The target was a MarR family transcriptional regulator from Mycetocola reblochoni. Its site was formed mainly by helices and the adjoining loops, with hydrophobic side chains lying among charged and polar ones. The starting binder was a 70-residue minibinder with six strands. All structures and binding outcomes described here were computed by a predictive model, and none was measured.

Target sequence: MRELAQDFPIGSVTLSEYDVLFTLSRYPGRTARLRDITGQVFLSQPSVSRMVDRLVGRGLVSKGQDPHDGRSAIVTMTEQGVHEFRAAAVKHSRTISEIMTAALTPDDMSELARITAKLHRNGPGEPTA

Starting binder sequence: HLEILYEEKGDNESILIAKTKEGKTIIVTIEKDKDGFETIIIRIIKDGITLVFVFDGDTMELLRYMEYRN

In silico complex, binder last:
Amino acid sequence: MRELAQDFPIGSVTLSEYDVLFTLSRYPGRTARLRDITGQVFLSQPSVSRMVDRLVGRGLVSKGQDPHDGRSAIVTMTEQGVHEFRAAAVKHSRTISEIMTAALTPDDMSELARITAKLHRNGPGEPTA
Amino acid sequence: HLEILYEEKGDNESILIAKTKEGKTIIVTIEKDKDGFETIIIRIIKDGITLVFVFDGDTMELLRYMEYRN
């Protein structure tokens, strides 16, 4: 994949930084090994490591040593990181929705949403709130 | 209205290919990895440019956006 896209700013974080924070949010305690984060994002491990170090410097994540493997790092989202992630998530969704809406007509957008939901529901019944 | 060109539903990967009246191609992929994380990837291909939108399949939150030229 040839990547020409800008690493868009979304509030206080970029798209790539958001991807790391979102990946962390999927793990219990918002905590994951660095190698597990790397397996879930598009960046190489050296790039993820540098980005995590930047996020540590900004106070959005903390980095510790894996107690079971001293060569591996454990990354945890801080309380400030949760705050910035949530703010960015709202802005991110709005910005990309605007880009998608610019790429498709309203009718095509509605149809895309419908067929995606149908494809997504190929398993057990939908849970209800 | 979208014209469905191809659709395949699998246990760990589903794909749908559609075309708009304007000739854009849309590819929807839904993938589930071994850890149970589900990702929805939507590609919109127009005039030699591909827009890629990556969503969390469980929350529908956007994870990533990319565009590239073929």
């Amino acid at each position: 994949m040839r990547e020409l896209a800008q690493d868009f700013p979304i509030g206080s974080v970029t798209l790539s930084e958001y991807d790391v924070l979102f990946t962390l949010s999927r793990y219990p305690g918002r905590t994951a090994r660095l190698r597990d984060i790397t397996g879930q994002v598009f960046l190489s491990q050296p790039s993820v490591s540098r980005m995590v170090d930047r996020l540590v410097g900004r106070g959005l994540v903390s980095k510790g040593q894996d107690p079971h493997d001293g060569r591996s790092a454990i990354v945890t989202m801080t309380e400030q990181g949760v705050h910035e992630f949530r703010a960015a998530a709202v802005k991110h969704s709005r910005t990309i929705s605007e880009i998608m809406t610019a790429a498709l007509t309203p009718d095509d957008m509605s149809e895309l949403a419908r067929i995606t939901a149908k494809l997504h529901r190929n398993g057990p019944g939908e849970p209800t709130a | 209205h979208l014209e469905i060109l191809y659709e395949e539903k699998g246990d760990n990967e589903s794909i749908l290919i559609a075309k708009t009246k304007e000739g854009k191609t849309i590819i929807v992929t839904i993938e589930k990895d071994k850890d149970g994380f589900e990702t929805i990837i939507i590609r919109i291909i127009k005039d030699g440019i591909t827009l890629v939108f990556v969503f969390d399949g469980d929350t529908m939150e956007l994870l990533r956006y990319m565009e590239y030229r073929n």

Each design was made by mutating the current lead, the best binder up to that point.

## Design 1: positions 57 and 64

Predicted affinity following G57→N + R64→Y turned out lower. In the starting binder, loop residue G57 made a backbone hydrogen bond to target H120, while R64, on strand 6, formed a salt bridge with target D19. The variant could not be placed reliably on the target, so neither mutation could be singled out.

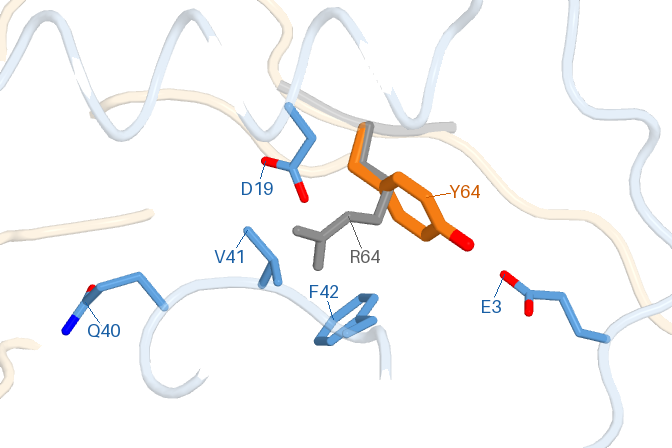
R64→Y overlaid on the earlier pose, with the old side chain gray, the new one orange, and target residues including D19 and F42 blue. Only one of the repeated predictions is pictured each time, with dashes for its possible hydrogen bonds; the text goes by what most predictions agree on, which may be fewer bonds.

## Design 2: positions 1, 53 and 62

Consider H1→T + F53→Y + L62→F. Relative to the current lead, modelled affinity was lowered. Binder F53 had rested against target I96, I99 and M100, and binder L62 against target H92 and I96. An added hydroxyl or a bulkier ring may have suited this largely nonpolar patch poorly, though no dependable pose emerged to show it.

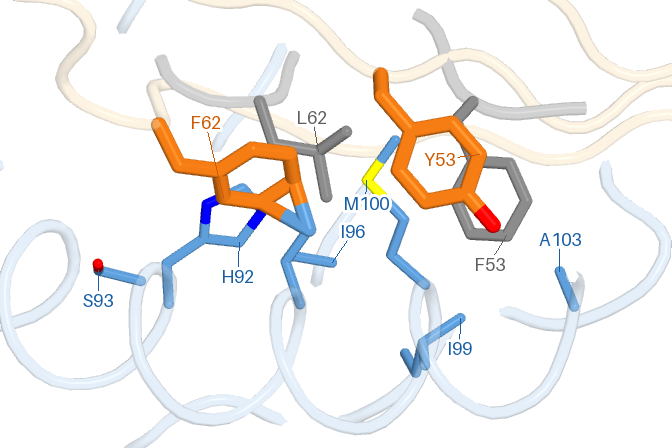
F53→Y + L62→F beside target H92, I96, I99 and M100.

## Design 3: positions 42 and 53

The design carrying I42→F + F53→I was predicted to bind more weakly than the current lead. Binder I42, on strand 4, had touched target L112. The swap preserved overall composition while moving an aromatic ring between strands, which suggested that shape mattered as well as hydrophobicity. The new contacts remained uncertain.

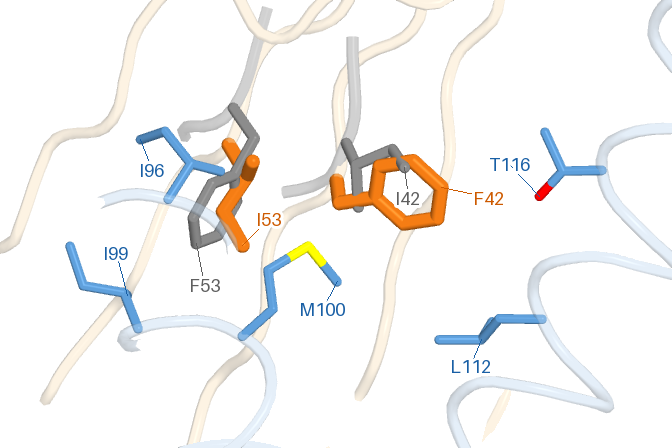
I42→F + F53→I with target I96, I99, M100 and L112.

## Design 4: positions 64 and 65

For R64→Q + Y65→W, the prediction was improved binding. Binder Q64 gave up the salt bridge to target D19, instead hydrogen bonding to the backbone of target L15 and touching target L43. Binder W65 kept the contacts with target I96 and I99 and also reached target F8. A broader ring and a shorter, neutral polar group plausibly fitted this surface better. Both mutations were carried forward.

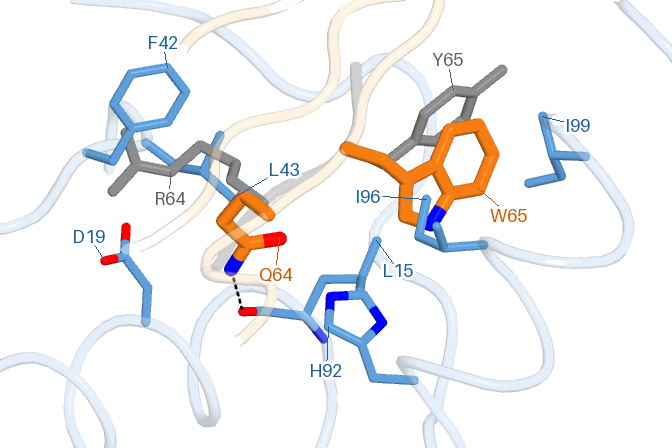
R64→Q + Y65→W among target L15, D19, L43, I96 and I99.

## Design 5: positions 7 and 67

Computed affinity after E7→Q + E67→Y proved far lower. Binder E7 had lain against target L119, whereas binder E67 only grazed target A5. Both mutations removed negative charge, but these modest contacts did not explain so large a decline, and the variant had no settled placement.

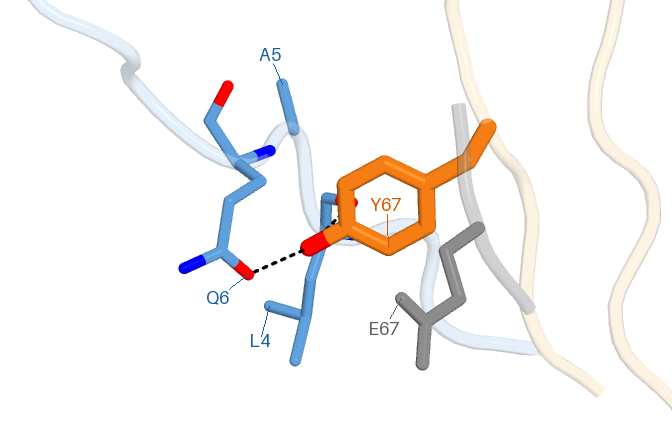
E67→Y near target L4, A5 and Q6.

## Design 6: positions 7, 14 and 54

Next came E7→W + S14→M + V54→L, which lowered predicted affinity relative to the current lead. Binder E7 and S14 had both met target L119, and binder V54 had met target F42. Every replacement was larger, so crowding was a possible cause, although the complex was too uncertain to confirm it.

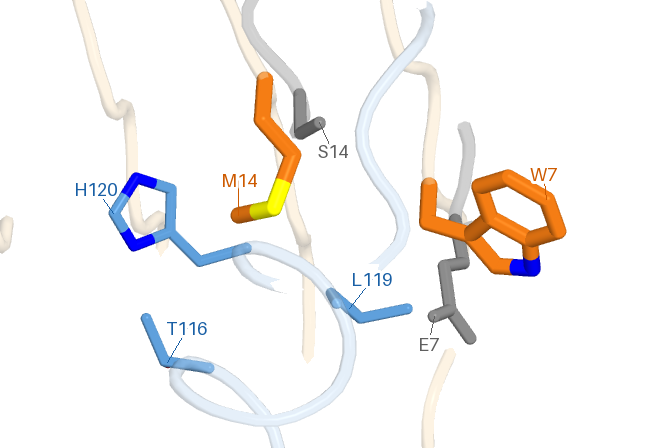
E7→W + S14→M beside target T116, L119 and H120.

## Design 7: positions 4, 30 and 37

With I4→V + I30→Y + F37→A, the binder was expected to bind far more weakly than the current lead. Binder I30 had fitted against target L119 and H120, and binder F37 against target R26. No reliable pose was found. Tyrosine may have been too large for the first site, and alanine too small to cover the arginine at the second.

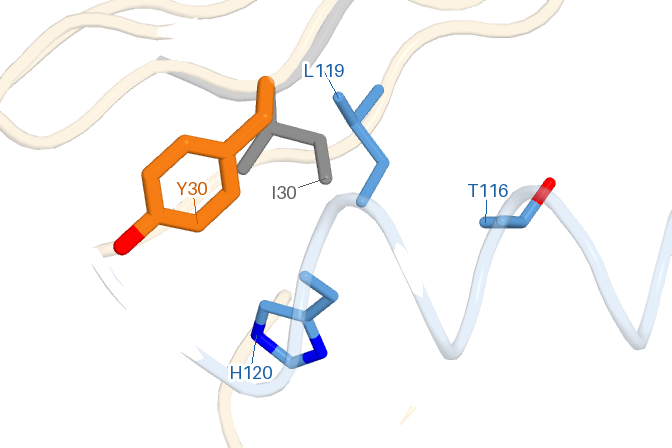
I30→Y overlaid on the earlier pose, with target T116, L119 and H120.

## Design 8: position 9

For K9→Y alone, predicted binding was essentially unchanged. On strand 1, the tyrosine kept the contact with target L119 and added target N122. Elsewhere, binder E7 gained a salt bridge to target K118, while binder Q64 lost its hydrogen bond to target L15. Gains and losses may have cancelled, and the mutation was not kept at this step.

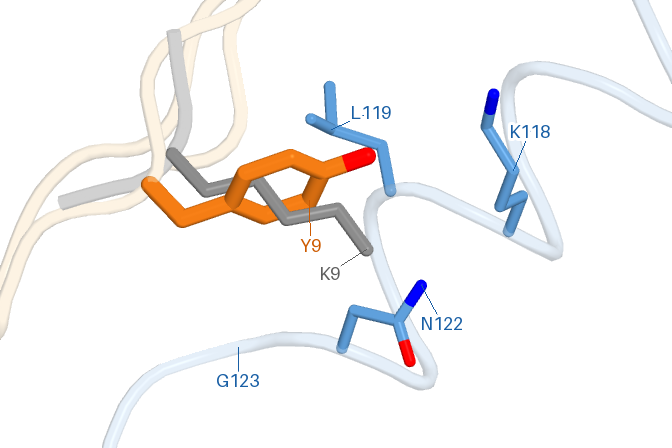
K9→Y beside target K118, L119 and N122.

## Design 9: positions 24 and 37

Modelled affinity following K24→Y + F37→E turned out far lower. Binder K24 had donated a hydrogen bond to the backbone of target A103, and binder F37 had covered target R26. Glutamate might seem a natural partner for that arginine, but it offers much less packing surface than a ring. Without a trustworthy pose, the cause stayed open.

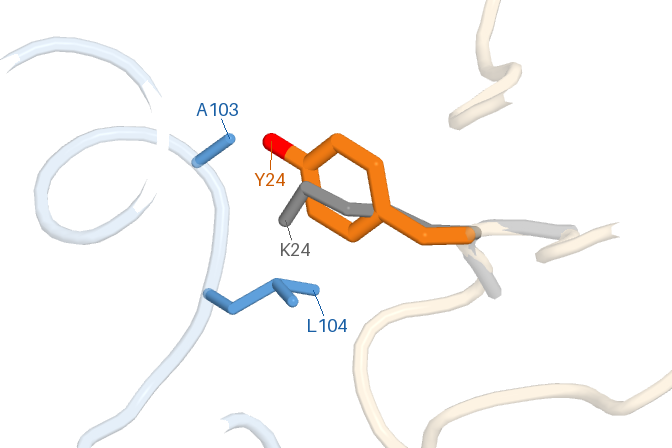
K24→Y overlaid on the earlier pose, near target A103 and L104.

## Design 10: positions 38 and 53

Consider E38→W + F53→L. Predicted affinity fell below that of the current lead. Binder E38 had hydrogen bonded to target H120, and tryptophan removed its carboxylate. Leucine at binder position 53 offered less surface to target I96, I99 and M100. Either change could have mattered, and the variant's placement was unresolved.

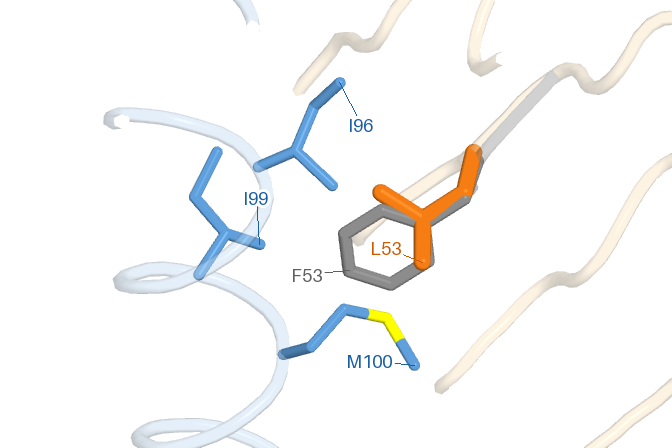
F53→L with target I96, I99 and M100.

## Design 11: position 62

The L62→V design was predicted to bind more strongly than the current lead. This loop residue kept its contact with target I96, added target S93 and made a backbone hydrogen bond to target Y18. Its binder neighbour E61 settled against target F22. The shorter side chain probably let the loop sit closer to the helices, and V62 was carried forward.

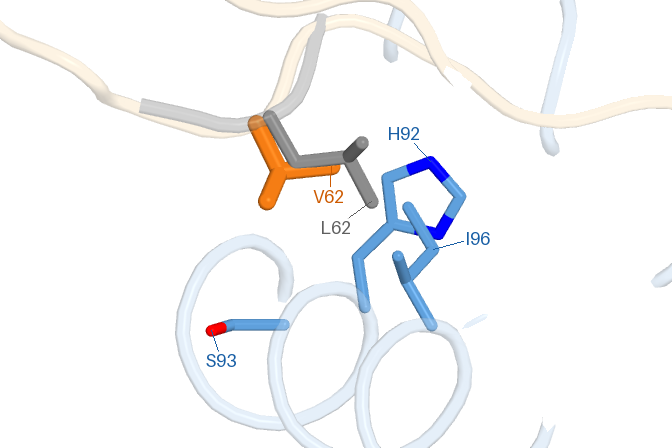
L62→V beside target H92, S93 and I96.

## Design 12: positions 30 and 37

For I30→S + F37→I, the prediction was greatly weakened binding. Binder S30 only brushed target L119 and no longer reached H120, while binder I37 kept target R26 but lost Y27. Binder D56 and E61 also came away from target F22. Reduced hydrophobic bulk on strands 3 and 4 appeared to loosen the wider interface.

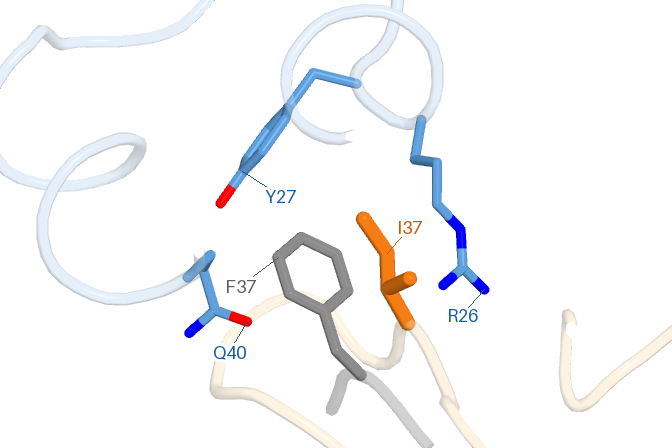
F37→I with target R26, Y27 and Q40.

## Design 13: positions 44 and 64

Computed affinity after I44→V + Q64→K was far lower. Binder V44 still touched target L104. Binder K64 formed a salt bridge with target D19, but surrendered glutamine's contacts with target F42 and L43 and its hydrogen bond, in this lead, to target H92. Charged groups are costly to desolvate, and the ion pair may not have repaid those losses.

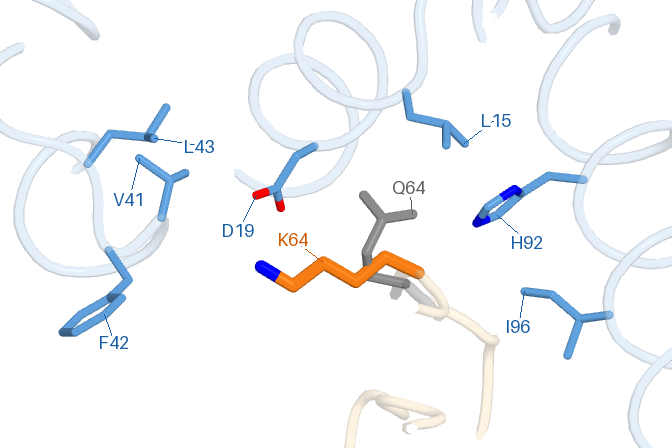
Q64→K among target D19, F42, L43 and H92.

## Design 14: positions 22, 64 and 65

Take E22→A + Q64→R + W65→Y. Relative to the current lead, expected affinity was lowered. Binder A22 removed a negative charge near target D108, and binder Y65 still met target I96 and I99. Binder R64 regained the salt bridge to target D19 but left F42, L43 and H92. Better charge pairing again seemed insufficient to offset the other changes.

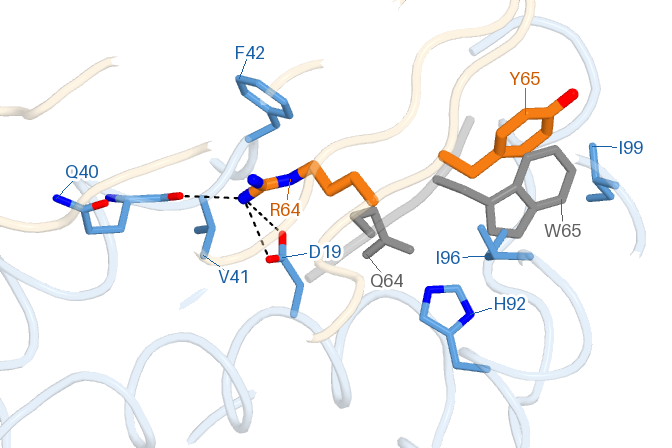
Q64→R + W65→Y with target D19, Q40, F42, I96 and I99.

## Design 15: positions 9 and 38

With K9→Y + E38→R, the binder was modelled as binding more strongly than the current lead. Binder Y9 lay against target L119 and N122. Binder R38 preserved the hydrogen bonds to target R26 and H120, added another to the backbone of target P124, and touched target G125 and E126. Because K9→Y alone had been neutral in an earlier lead, arginine's longer reach was the likelier contributor. Both mutations were kept.

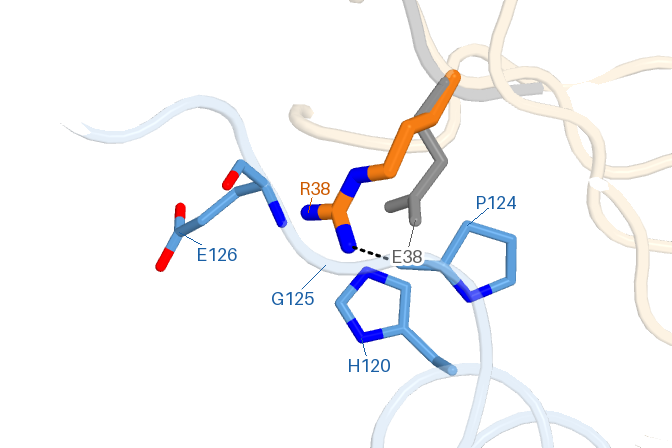
E38→R beside target H120, P124, G125 and E126.

## Design 16: positions 2, 37 and 61

For L2→K + F37→Y + E61→Y, the computed result was much weaker binding. Binder K2 lost leucine's contacts with target D108 and E111, despite its complementary charge. Binder Y37 left target R26 and Y27 and only skimmed Q40, whereas binder Y61 stayed on target F22. Lost packing at binder positions 2 and 37 was a plausible explanation.

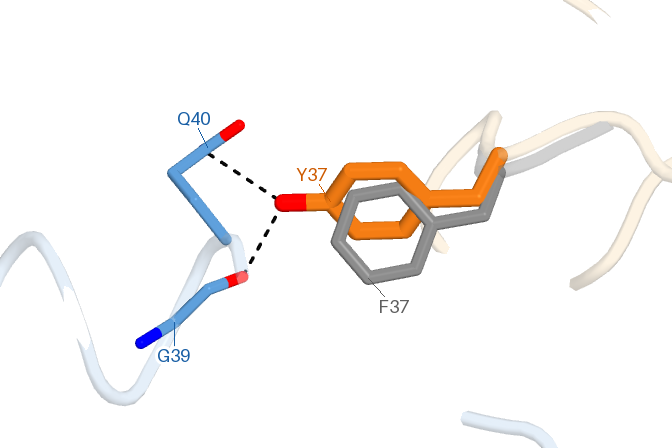
F37→Y near target G39 and Q40, with the old binder overlaid on the new pose.

## Design 17: positions 20 and 65

Predicted affinity following T20→D + W65→Y turned out far lower. Binder D20, on strand 2, brought a carboxylate close to target D108, where repulsion was likely despite a new salt bridge from binder K24. Binder Y65 retained target I96 and I99 with a smaller ring. The effects of the two mutations could not be separated.

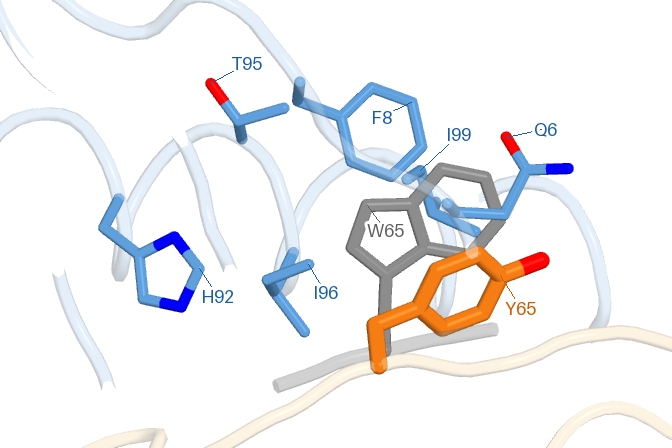
W65→Y among target F8, H92, I96 and I99.

## Design 18: positions 30, 33 and 37

Consider I30→T + D33→E + F37→Y. Modelled affinity dropped far below that of the current lead. Binder D33 had hydrogen bonded to target Q40, which binder F37 also touched. The mutations lengthened that acid and put hydroxyls at two hydrophobic contact positions, any of which might have disturbed the fit. The variant yielded no credible pose.

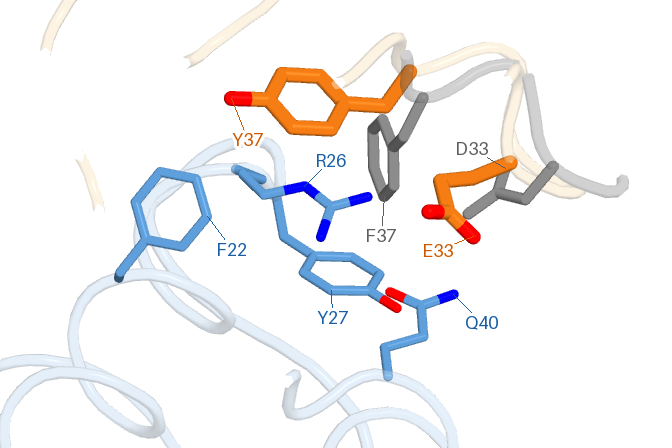
D33→E + F37→Y with target F22, R26, Y27 and Q40.

## Design 19: positions 13, 52 and 63

The design carrying E13→R + V52→L + L63→S was predicted to bind more strongly than the current lead. Binder R13 and L52 made only glancing contact with target P124 and F42, respectively. Binder S63 lost target F42 but kept F22 and a backbone hydrogen bond to H92. These contacts did not explain the gain, though a small repositioning may have helped, since binder T39 now hydrogen bonded to target R26 and binder F55 met target I96. All three mutations were retained.

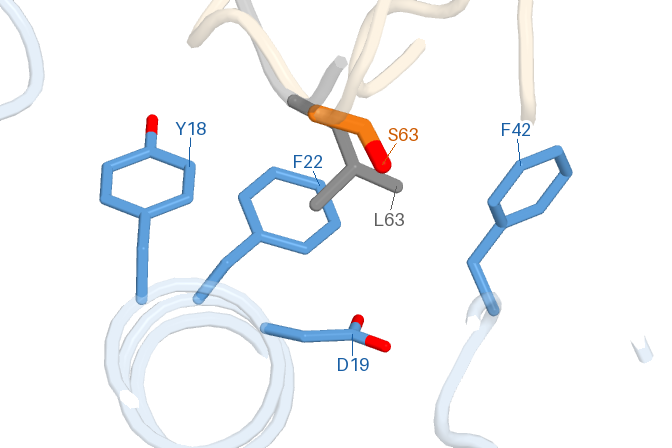
L63→S beside target Y18, D19, F22 and F42.

## What the target favored

Design 19 was the best overall, with predicted binding far better than that of the starting binder. It carried K9→Y + E13→R + E38→R + V52→L + L62→V + L63→S + R64→Q + Y65→W.

Final binder sequence: HLEILYEEYGDNRSILIAKTKEGKTIIVTIEKDKDGFRTIIIRIIKDGITLLFVFDGDTMEVSQWMEYRN

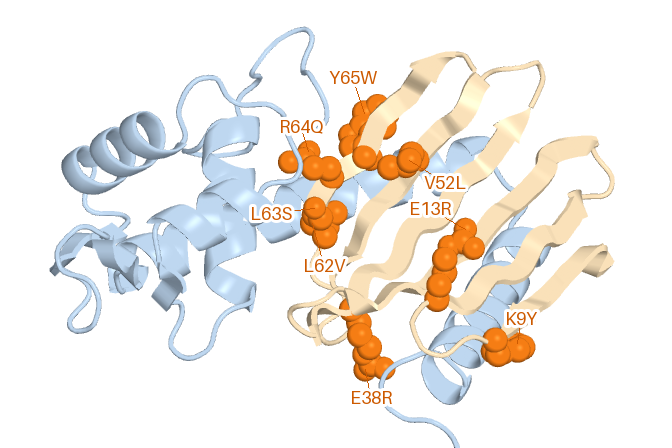
The final complex, with the target pale blue, the binder pale orange, and side chains that differ from the start as orange spheres.

The predictions favored a broad hydrophobic face with closely matched side chains. Binder F53 and W65 supplied aromatic rings for the patch around target I96 and I99, binder I30 a branched aliphatic group for target L119 and H120, and binder F37 a plain phenyl ring for target R26, Y27 and Q40. Compact valine at binder position 62 was the only improvement isolated by a single mutation, so the other preferences were inferences from combined changes.

Among polar residues, the predictions favored a long arginine at binder position 38, reaching target H120 and the following loop, and a neutral glutamine at binder position 64, against target F42 and L43. They disfavored designs that replaced binder I30, F37 or F53, returned W65 to tyrosine, added an acid beside target D108, or traded the packing of binder Q64 for a salt bridge to target D19.